Scientist: The target is a formylmethanofuran dehydrogenase subunit E domain-containing protein from a candidate division WOR-3 bacterium: MNNRQLANARNFHGHLGPWLVIGMRAGSYARRRFKCSPFELTATVLCPAKPPVRCIIDGIQLSSGCTMGKGNIHHKITNRSCQVQFTHRRHQLKLTVRPEVFQLLQQVPSDRTAIAAFRVARLPFQRLFLVKPQPKNAV

The starting antibody Fv, numbered sequentially along its heavy (H:) and light (L:) chains, is: VH: EVQLVQSGAEVKKPGESLRISCKGSGYTFTIYYITWVRQMPGKGLEWMGRIYPYDSDTNYSPSFQGHVTISADKSISTAYLQWSSLKASDTAMYYCARDNIIYEHTLQYWGQGTLVTVSS VL: DIQMTQSPSSLSASVGDRVTITCRASQSIGIELNWYQQKPGKAPKLLIYAAKILQSGVPSRFSGSGSGTDFTLTISSLQPEDFATYYCQQTTEYGPPTFGQGTKVEIK

Predicted complex (target, then binder):
Amino acid sequence: MNNRQLANARNFHGHLGPWLVIGMRAGSYARRRFKCSPFELTATVLCPAKPPVRCIIDGIQLSSGCTMGKGNIHHKITNRSCQVQFTHRRHQLKLTVRPEVFQLLQQVPSDRTAIAAFRVARLPFQRLFLVKPQPKNAV
Amino acid sequence: EVQLVQSGAEVKKPGESLRISCKGSGYTFTIYYITWVRQMPGKGLEWMGRIYPYDSDTNYSPSFQGHVTISADKSISTAYLQWSSLKASDTAMYYCARDNIIYEHTLQYWGQGTLVTVSS
Amino acid sequence: DIQMTQSPSSLSASVGDRVTITCRASQSIGIELNWYQQKPGKAPKLLIYAAKILQSGVPSRFSGSGSGTDFTLTISSLQPEDFATYYCQQTTEYGPPTFGQGTKVEIK
Repeated sequence: MNNRQLANARNFHGHLGPWLVIGMRAGSYARRRFKCSPFELTATVLCPAKPPVRCIIDGIQLSSGCTMGKGNIHHKITNRSCQVQFTHRRHQLKLTVRPEVFQLLQQVPSDRTAIAAFRVARLPFQRLFLVKPQPKNAV
Repeated sequence: EVQLVQSGAEVKKPGESLRISCKGSGYTFTIYYITWVRQMPGKGLEWMGRIYPYDSDTNYSPSFQGHVTISADKSISTAYLQWSSLKASDTAMYYCARDNIIYEHTLQYWGQGTLVTVSS
Repeated sequence: DIQMTQSPSSLSASVGDRVTITCRASQSIGIELNWYQQKPGKAPKLLIYAAKILQSGVPSRFSGSGSGTDFTLTISSLQPEDFATYYCQQTTEYGPPTFGQGTKVEIK
């Protein structure tokens, strides 16, 4: 992610946090994977009802174009997990936040959230998410 | 449980080659860096380099660039540290360590160490 | 490379004492600093990362503080199992993640 994308996200959301960035990475991946317009994509976000994890939704809106206004993003409440399901035509992509990432981010103090956001912005994608189905020739 | 199990102690002569190993278990091997750390007798810790087994992306400390080779075989969840020609100054304890999933230089789990002794 | 300098090189203390170890970086590293404990004949053990976050399973008597160039590890009430050598490590992307030279904590 570049500095302009991070600044735009901070301006929309009000601060830069790791879950915002995780959401931006998820939506960007889905757009590259499907190579479709934002009007052809639907997102269902399975995550807790409250921040900080729920902040993933803002990141997904900014990067995927799945938005409340277009009616193509939905939230389902889960207690201790986070998964984003993207649908394009008959194809589904599931991005599950790895349990170790979920647990570690719950322990980040409030004065460390921006640093955690920069860390997750640069991590290899496979460290953040379990991807189903995996792309061809995945290692 | 996460474990890093290293190969046994080595006694070598200067000029000989050596490869030591670090086998990871209890986690998804390919998505964590494996870092090698040297500790010379009575001295502190030195970061040597690391490998990301997923794509073999490898980084070396300038102090070790060209002196050692770090590699991995992800099919058997094993990382390697290798010398083509040992020196007496290579006598040390060598640790492998696995990073935290978020903080890539934070060495969360450590192998038991491999003592390498190089003497004539 | 970023040089990390620990103070003191060694100290002697009694069980129950408050122990403070400092680490200074040759340039600002923000909060990207870890602390490790190493006992003789054993691998190091991670205590603290990101200057102040306690690793799971580490007793709460350990705490970390500081930012920029000056960092502190504190043991609020020293226990018999805390006699060890302690290392700081910077974890920035500005070069190799270098360690301090170590601080040996010995029983008085």

Colleague: Every structure and binding outcome here is a computer prediction, not a measurement.

Scientist: Is H:p.Tyr103Asn predicted to improve binding, or is it a liability?

Colleague: A severe liability. This CDR-H3 tyrosine rests against the target's Arg119, and with asparagine the model finds no reliable binding arrangement. The small amide probably cannot replace the ring's broad surface.

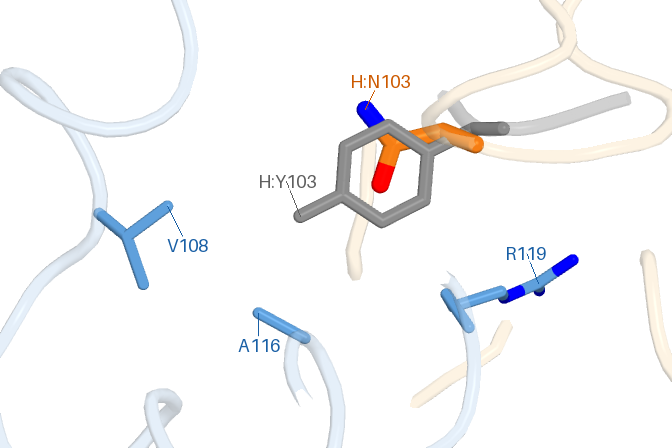
H:p.Tyr103Asn overlaid on the earlier pose near Val108, Ala116 and Arg119, with old side chain gray, new orange and target residues blue. The close-ups each come from a single predicted structure, whose polar contacts are dashed; the text follows the consensus of the predictions, so the two can differ.

Scientist: Does the antibody bind better with H:p.Asp57Gly/L:p.Thr91Pro?

Colleague: Yes, it is predicted to, and both swaps stay. H:57 makes no lasting contact and L:91 only grazes target Arg119, before and after. Elsewhere, H:Ile102, H:Tyr103 and H:Glu104 gain packing against target Arg119, Leu104 and Leu123 respectively, while H:Arg98 loses its salt bridge to target Glu100. CDR-H3 may sit better, but neither swap can be credited alone.

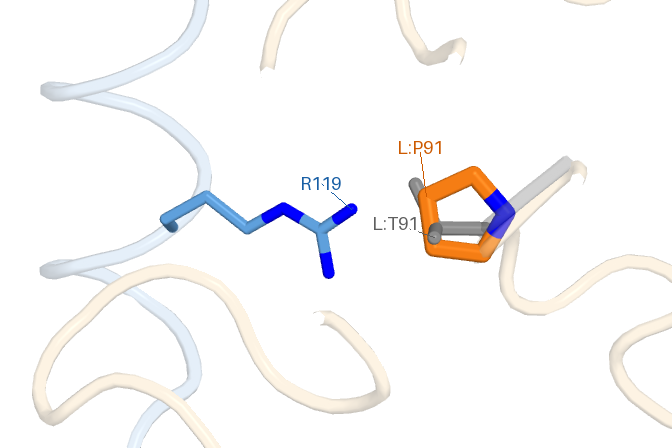
L:p.Thr91Pro beside target Arg119.

Scientist: Does the H:p.Tyr32Glu/H:p.Ile101Trp/L:p.Glu32Gln candidate bind more tightly than the best design so far?

Colleague: No, predicted binding is far weaker, with no dependable pose. H:Tyr32 hydrogen-bonds to target Glu100, H:Ile101 nestles against Glu100, Val101 and Arg127, and L:Glu32 pairs with Arg119. Charge repulsion, crowding and a lost salt bridge, respectively, could each contribute.

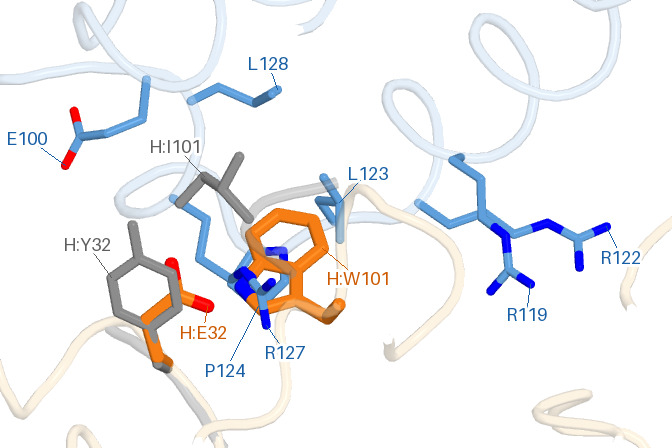
H:p.Tyr32Glu/H:p.Ile101Trp overlaid on the earlier pose, with target residues including Glu100 and Arg127.

Scientist: If we make L:p.Ala51Asp, do we lose affinity?

Colleague: No, we gain predicted affinity, so it is carried forward. The CDR-L2 alanine hardly reaches target Arg112, whereas aspartate forms a salt bridge with it. That charge pairing is the likely benefit.

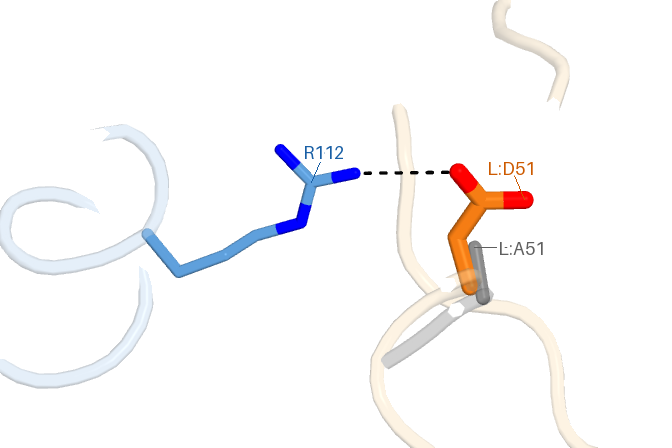
L:p.Ala51Asp beside target Arg112.

Scientist: Does H:p.Thr30Ala/L:p.Ile29Lys help or hurt?

Colleague: Neither; it is predicted to be neutral and is not kept. Neither position holds on to the target in either form. Elsewhere, hydrogen bonds to target Glu100 and Gln107 appear, while one to Arg127 and some packing disappear.

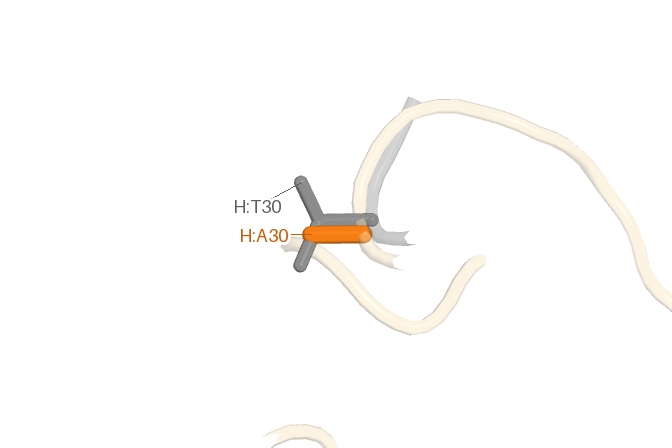
H:p.Thr30Ala, with no target residue close enough to draw.

Scientist: Is binding better with H:p.Ile31Phe/H:p.Asp99Lys?

Colleague: No, it is predicted to be much worse, and no convincing complex emerges. H:Ile31 lies against target Arg98 and Gln126, with a backbone hydrogen bond to Arg127, and H:Asp99 salt-bridges that same Arg127. Lysine could repel it, though the bulkier phenylalanine may share the blame.

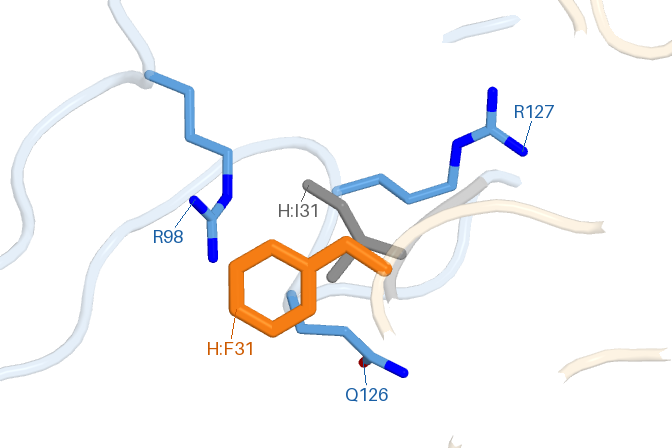
H:p.Ile31Phe overlaid on the earlier pose near target Arg98, Gln126 and Arg127.

Scientist: Does the L:p.Ile31Leu candidate bind more tightly?

Colleague: No, computed binding is essentially unchanged. In CDR-L1, leucine leans on target Arg112 and Ile115 just as isoleucine does, so the branching seems unimportant. Isoleucine stays.

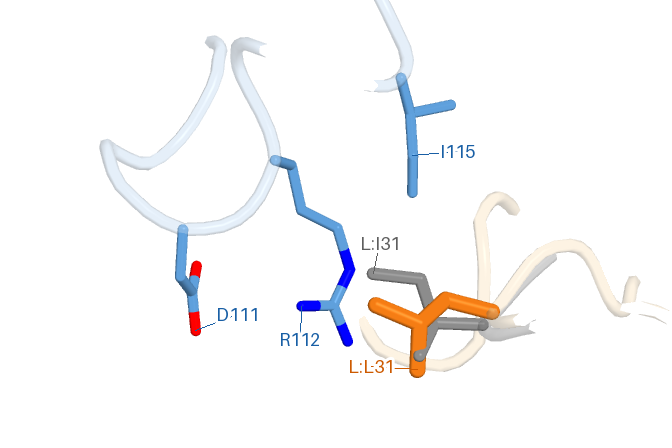
L:p.Ile31Leu near target Asp111, Arg112 and Ile115.

Scientist: Do we lose affinity with L:p.Ile31His?

Colleague: No, predicted affinity is kept, without a gain worth adopting. Histidine preserves both contacts and adds a hydrogen bond to target Arg112, while L:Glu32 loses touch with target Ile115. The position apparently accepts polar and nonpolar side chains.

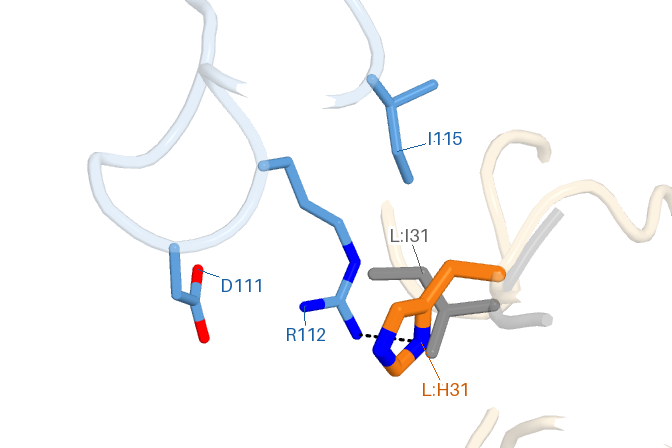
L:p.Ile31His near target Asp111, Arg112 and Ile115.

Scientist: Is H:p.Thr30Ala/H:p.Asp55Asn an improvement or a liability?

Colleague: Neither in the model, so we leave it. H:30 again makes no stable contact, and H:55 gives up only a glancing touch on target Val139. H:Tyr33 gains packing on target Arg127, with no evident payoff.

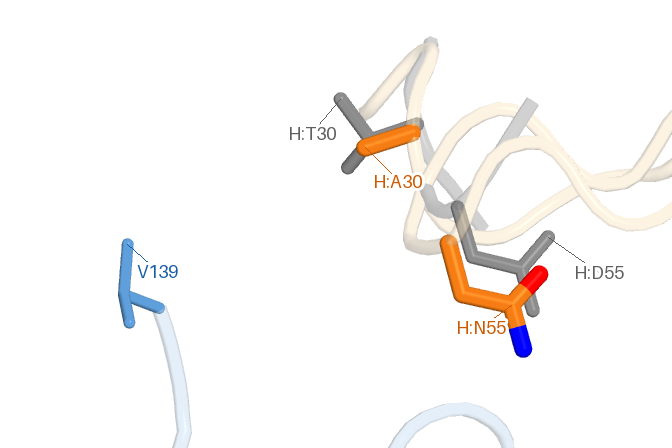
H:p.Thr30Ala/H:p.Asp55Asn, with target Val139.

Scientist: Does the antibody bind better with H:p.Tyr103Arg?

Colleague: No, far worse by prediction. Tyrosine now contacts target Leu104 and Arg119. Arginine still reaches Arg119 but loses Leu104, and neighboring packing on target Val120, Leu123 and Ile115 goes too. Losing the ring is probably compounded by putting two positive charges together.

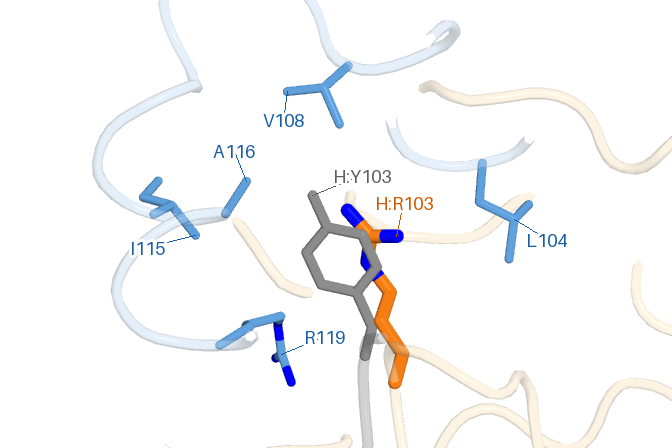
H:p.Tyr103Arg among target residues including Leu104 and Arg119.

Scientist: Does H:p.Asp99Ser/L:p.Pro91Tyr give tighter binding?

Colleague: No, predicted binding is much weaker, and the model cannot place the antibody with confidence. Serine cannot reproduce H:Asp99's salt bridge to target Arg127. Tyrosine may also disturb CDR-L3, where L:Pro91 now makes a backbone hydrogen bond to target Arg119. The two effects cannot be separated.

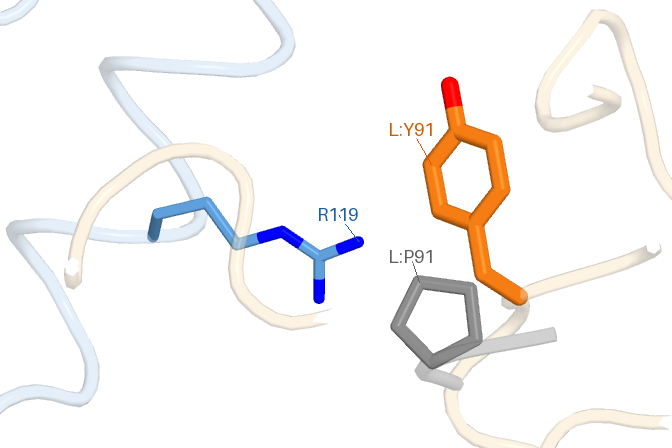
L:p.Pro91Tyr beside target Arg119.

Scientist: If we make H:p.His105Gly/L:p.Ile29Lys/L:p.Gly95Pro, does affinity fall?

Colleague: No, predicted affinity rises, making this the best design so far. None of these positions steadily contacts the target, before or after. Yet H:Tyr32 and H:Arg98 re-engage target Glu100, and L:Tyr49 hydrogen-bonds to Gln107, while some packing on Leu104, Val120 and Arg127 is lost. Glycine and proline alter backbone flexibility, so loop shape may matter, but no swap is isolated.

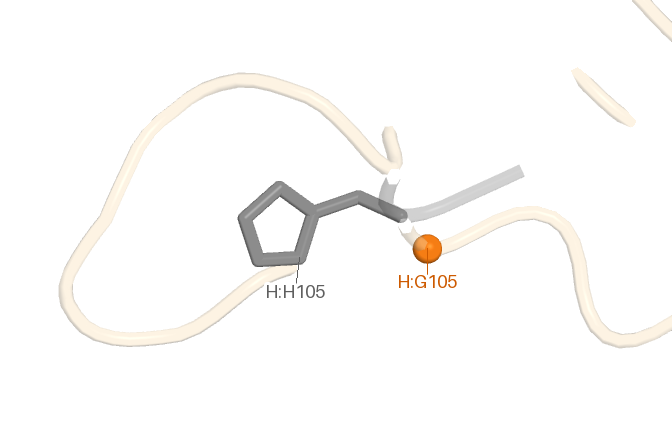
H:p.His105Gly, with no target residue close enough to draw.

Scientist: Does H:p.Ile102Gln improve binding or impair it?

Colleague: It is predicted to impair it badly, leaving no trustworthy pose. This CDR-H3 isoleucine sits against target Val101, Leu104, Leu105 and Arg119. A polar amide presumably suits that largely hydrophobic helical patch poorly.

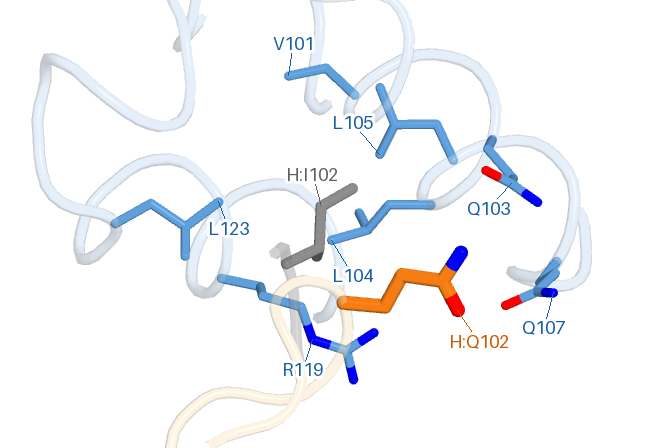
H:p.Ile102Gln among target residues including Val101, Leu104, Leu105 and Arg119.

Scientist: Is binding better with H:p.Glu104Pro/L:p.Lys52Ser?

Colleague: No, about the same in the model, so neither stays. Proline keeps the contact with target Leu123 and adds Arg119. Serine gives up lysine's packing on target Pro109 and salt bridge to Asp111, but removes a positive charge near Arg112. Gains and losses may cancel.

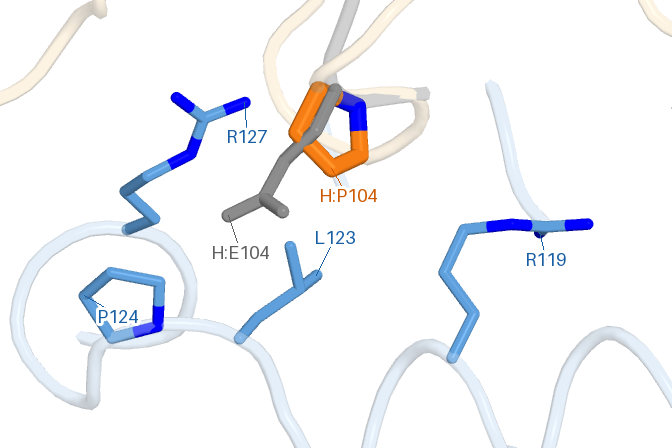
H:p.Glu104Pro near target Arg119, Leu123, Pro124 and Arg127.

Scientist: Does the H:p.Tyr103Asp candidate bind more tightly than the best design so far?

Colleague: No, predicted binding is far weaker, although aspartate keeps the contact with target Arg119 and adds a salt bridge to it. New contacts alone do not explain that. With asparagine and arginine also faring badly, I infer that the large aromatic ring matters more than charge pairing.

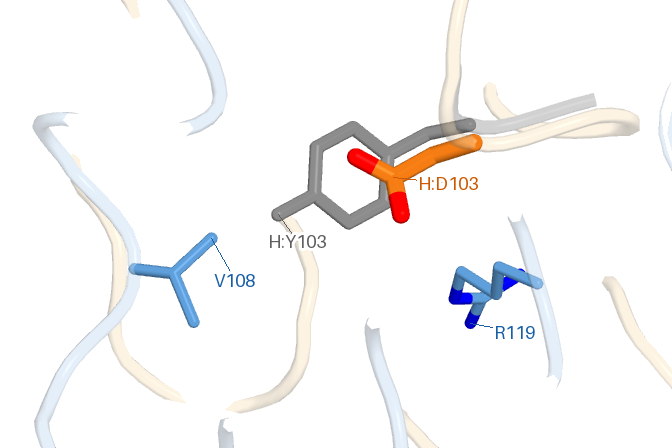
H:p.Tyr103Asp near target Val108 and Arg119.

Scientist: Do we lose affinity with H:p.Tyr54Gln/H:p.Arg98Met/L:p.Lys52Tyr?

Colleague: Yes, predicted affinity falls sharply. H:54 lets go of target Gln126, and H:Tyr52 loses its hydrogen bond there. Methionine cannot form H:Arg98's salt bridge to target Glu100. The new L:Tyr52 lies against target Pro109 and Arg112 but forfeits the bridge to Asp111. Any of these losses could contribute.

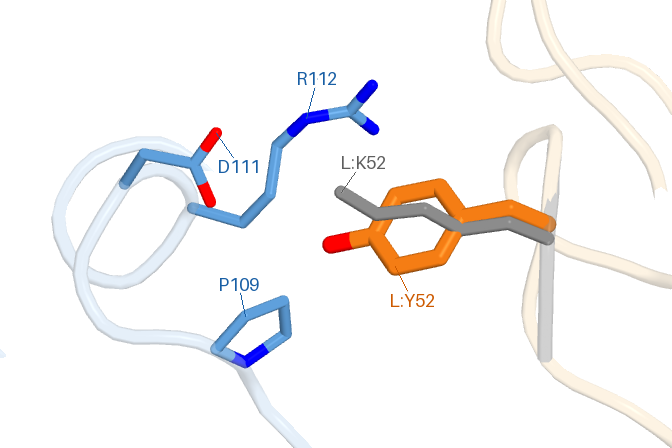
L:p.Lys52Tyr near target Pro109, Asp111 and Arg112.

Scientist: Is H:p.Gln108Asn a benefit or a liability?

Colleague: Neither; it is predicted to be neutral and is not kept. This CDR-H3 glutamine only brushes target Glu100, so the shorter asparagine probably sacrifices little by losing touch.

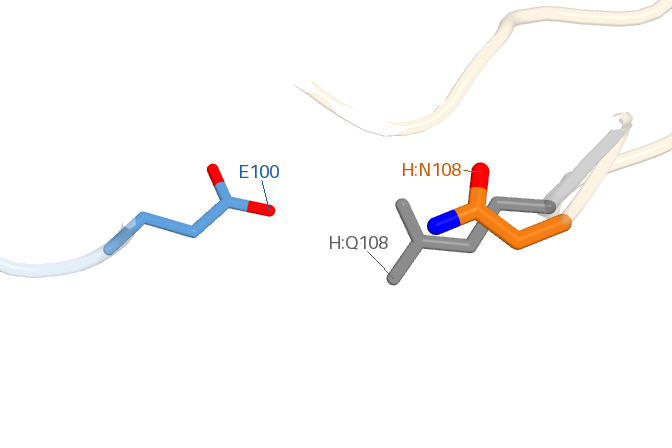
H:p.Gln108Asn near target Glu100.

Scientist: Which design is best overall?

Colleague: The one carrying H:p.Asp57Gly/H:p.His105Gly/L:p.Ile29Lys/L:p.Ala51Asp/L:p.Thr91Pro/L:p.Gly95Pro. It has a confidently modelled interface and is predicted to bind far better than the start.

Its sequence is: VH: EVQLVQSGAEVKKPGESLRISCKGSGYTFTIYYITWVRQMPGKGLEWMGRIYPYDSGTNYSPSFQGHVTISADKSISTAYLQWSSLKASDTAMYYCARDNIIYEGTLQYWGQGTLVTVSS VL: DIQMTQSPSSLSASVGDRVTITCRASQSKGIELNWYQQKPGKAPKLLIYADKILQSGVPSRFSGSGSGTDFTLTISSLQPEDFATYYCQQPTEYPPPTFGQGTKVEIK

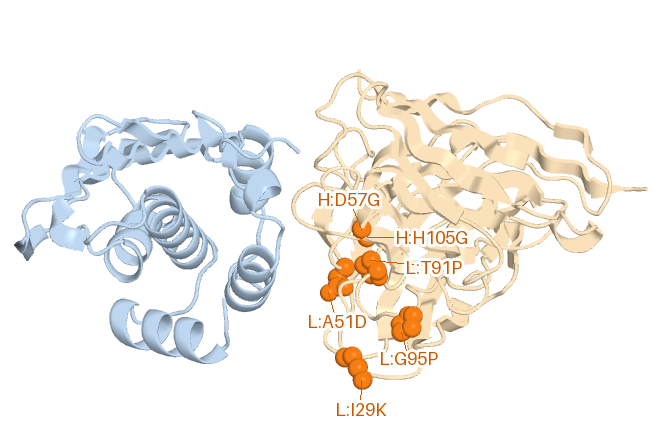
The final complex, with target pale blue, binder pale orange and side chains that differ from the start as orange spheres.

Scientist: What does this target want from a binder?

Colleague: The predictions favor a hydrophobic CDR-H3 center, with H:Ile101 and H:Ile102 covering the target's Val101, Leu104 and Leu105 between them, and aromatic H:Tyr103 against Arg119. Around it, they favor acidic partners for target arginines: L:Asp51 for Arg112, L:Glu32 for Arg112 and Arg119, and H:Asp99 for Arg127. H:Tyr32 and H:Arg98 hold target Glu100, while H:Ile31, H:Tyr52 and H:Tyr54 cover Gln126. Among these surrounding residues, only L:Asp51 has support from a lone swap.

L:31 tolerates some variety, and combined swaps at positions with little direct contact can help, perhaps by shaping the loops. The predictions argue against a polar side chain at H:102 and against giving up the ring at H:103, even for a salt bridge. Less certainly, they warn against removing the acids that face the target's arginines.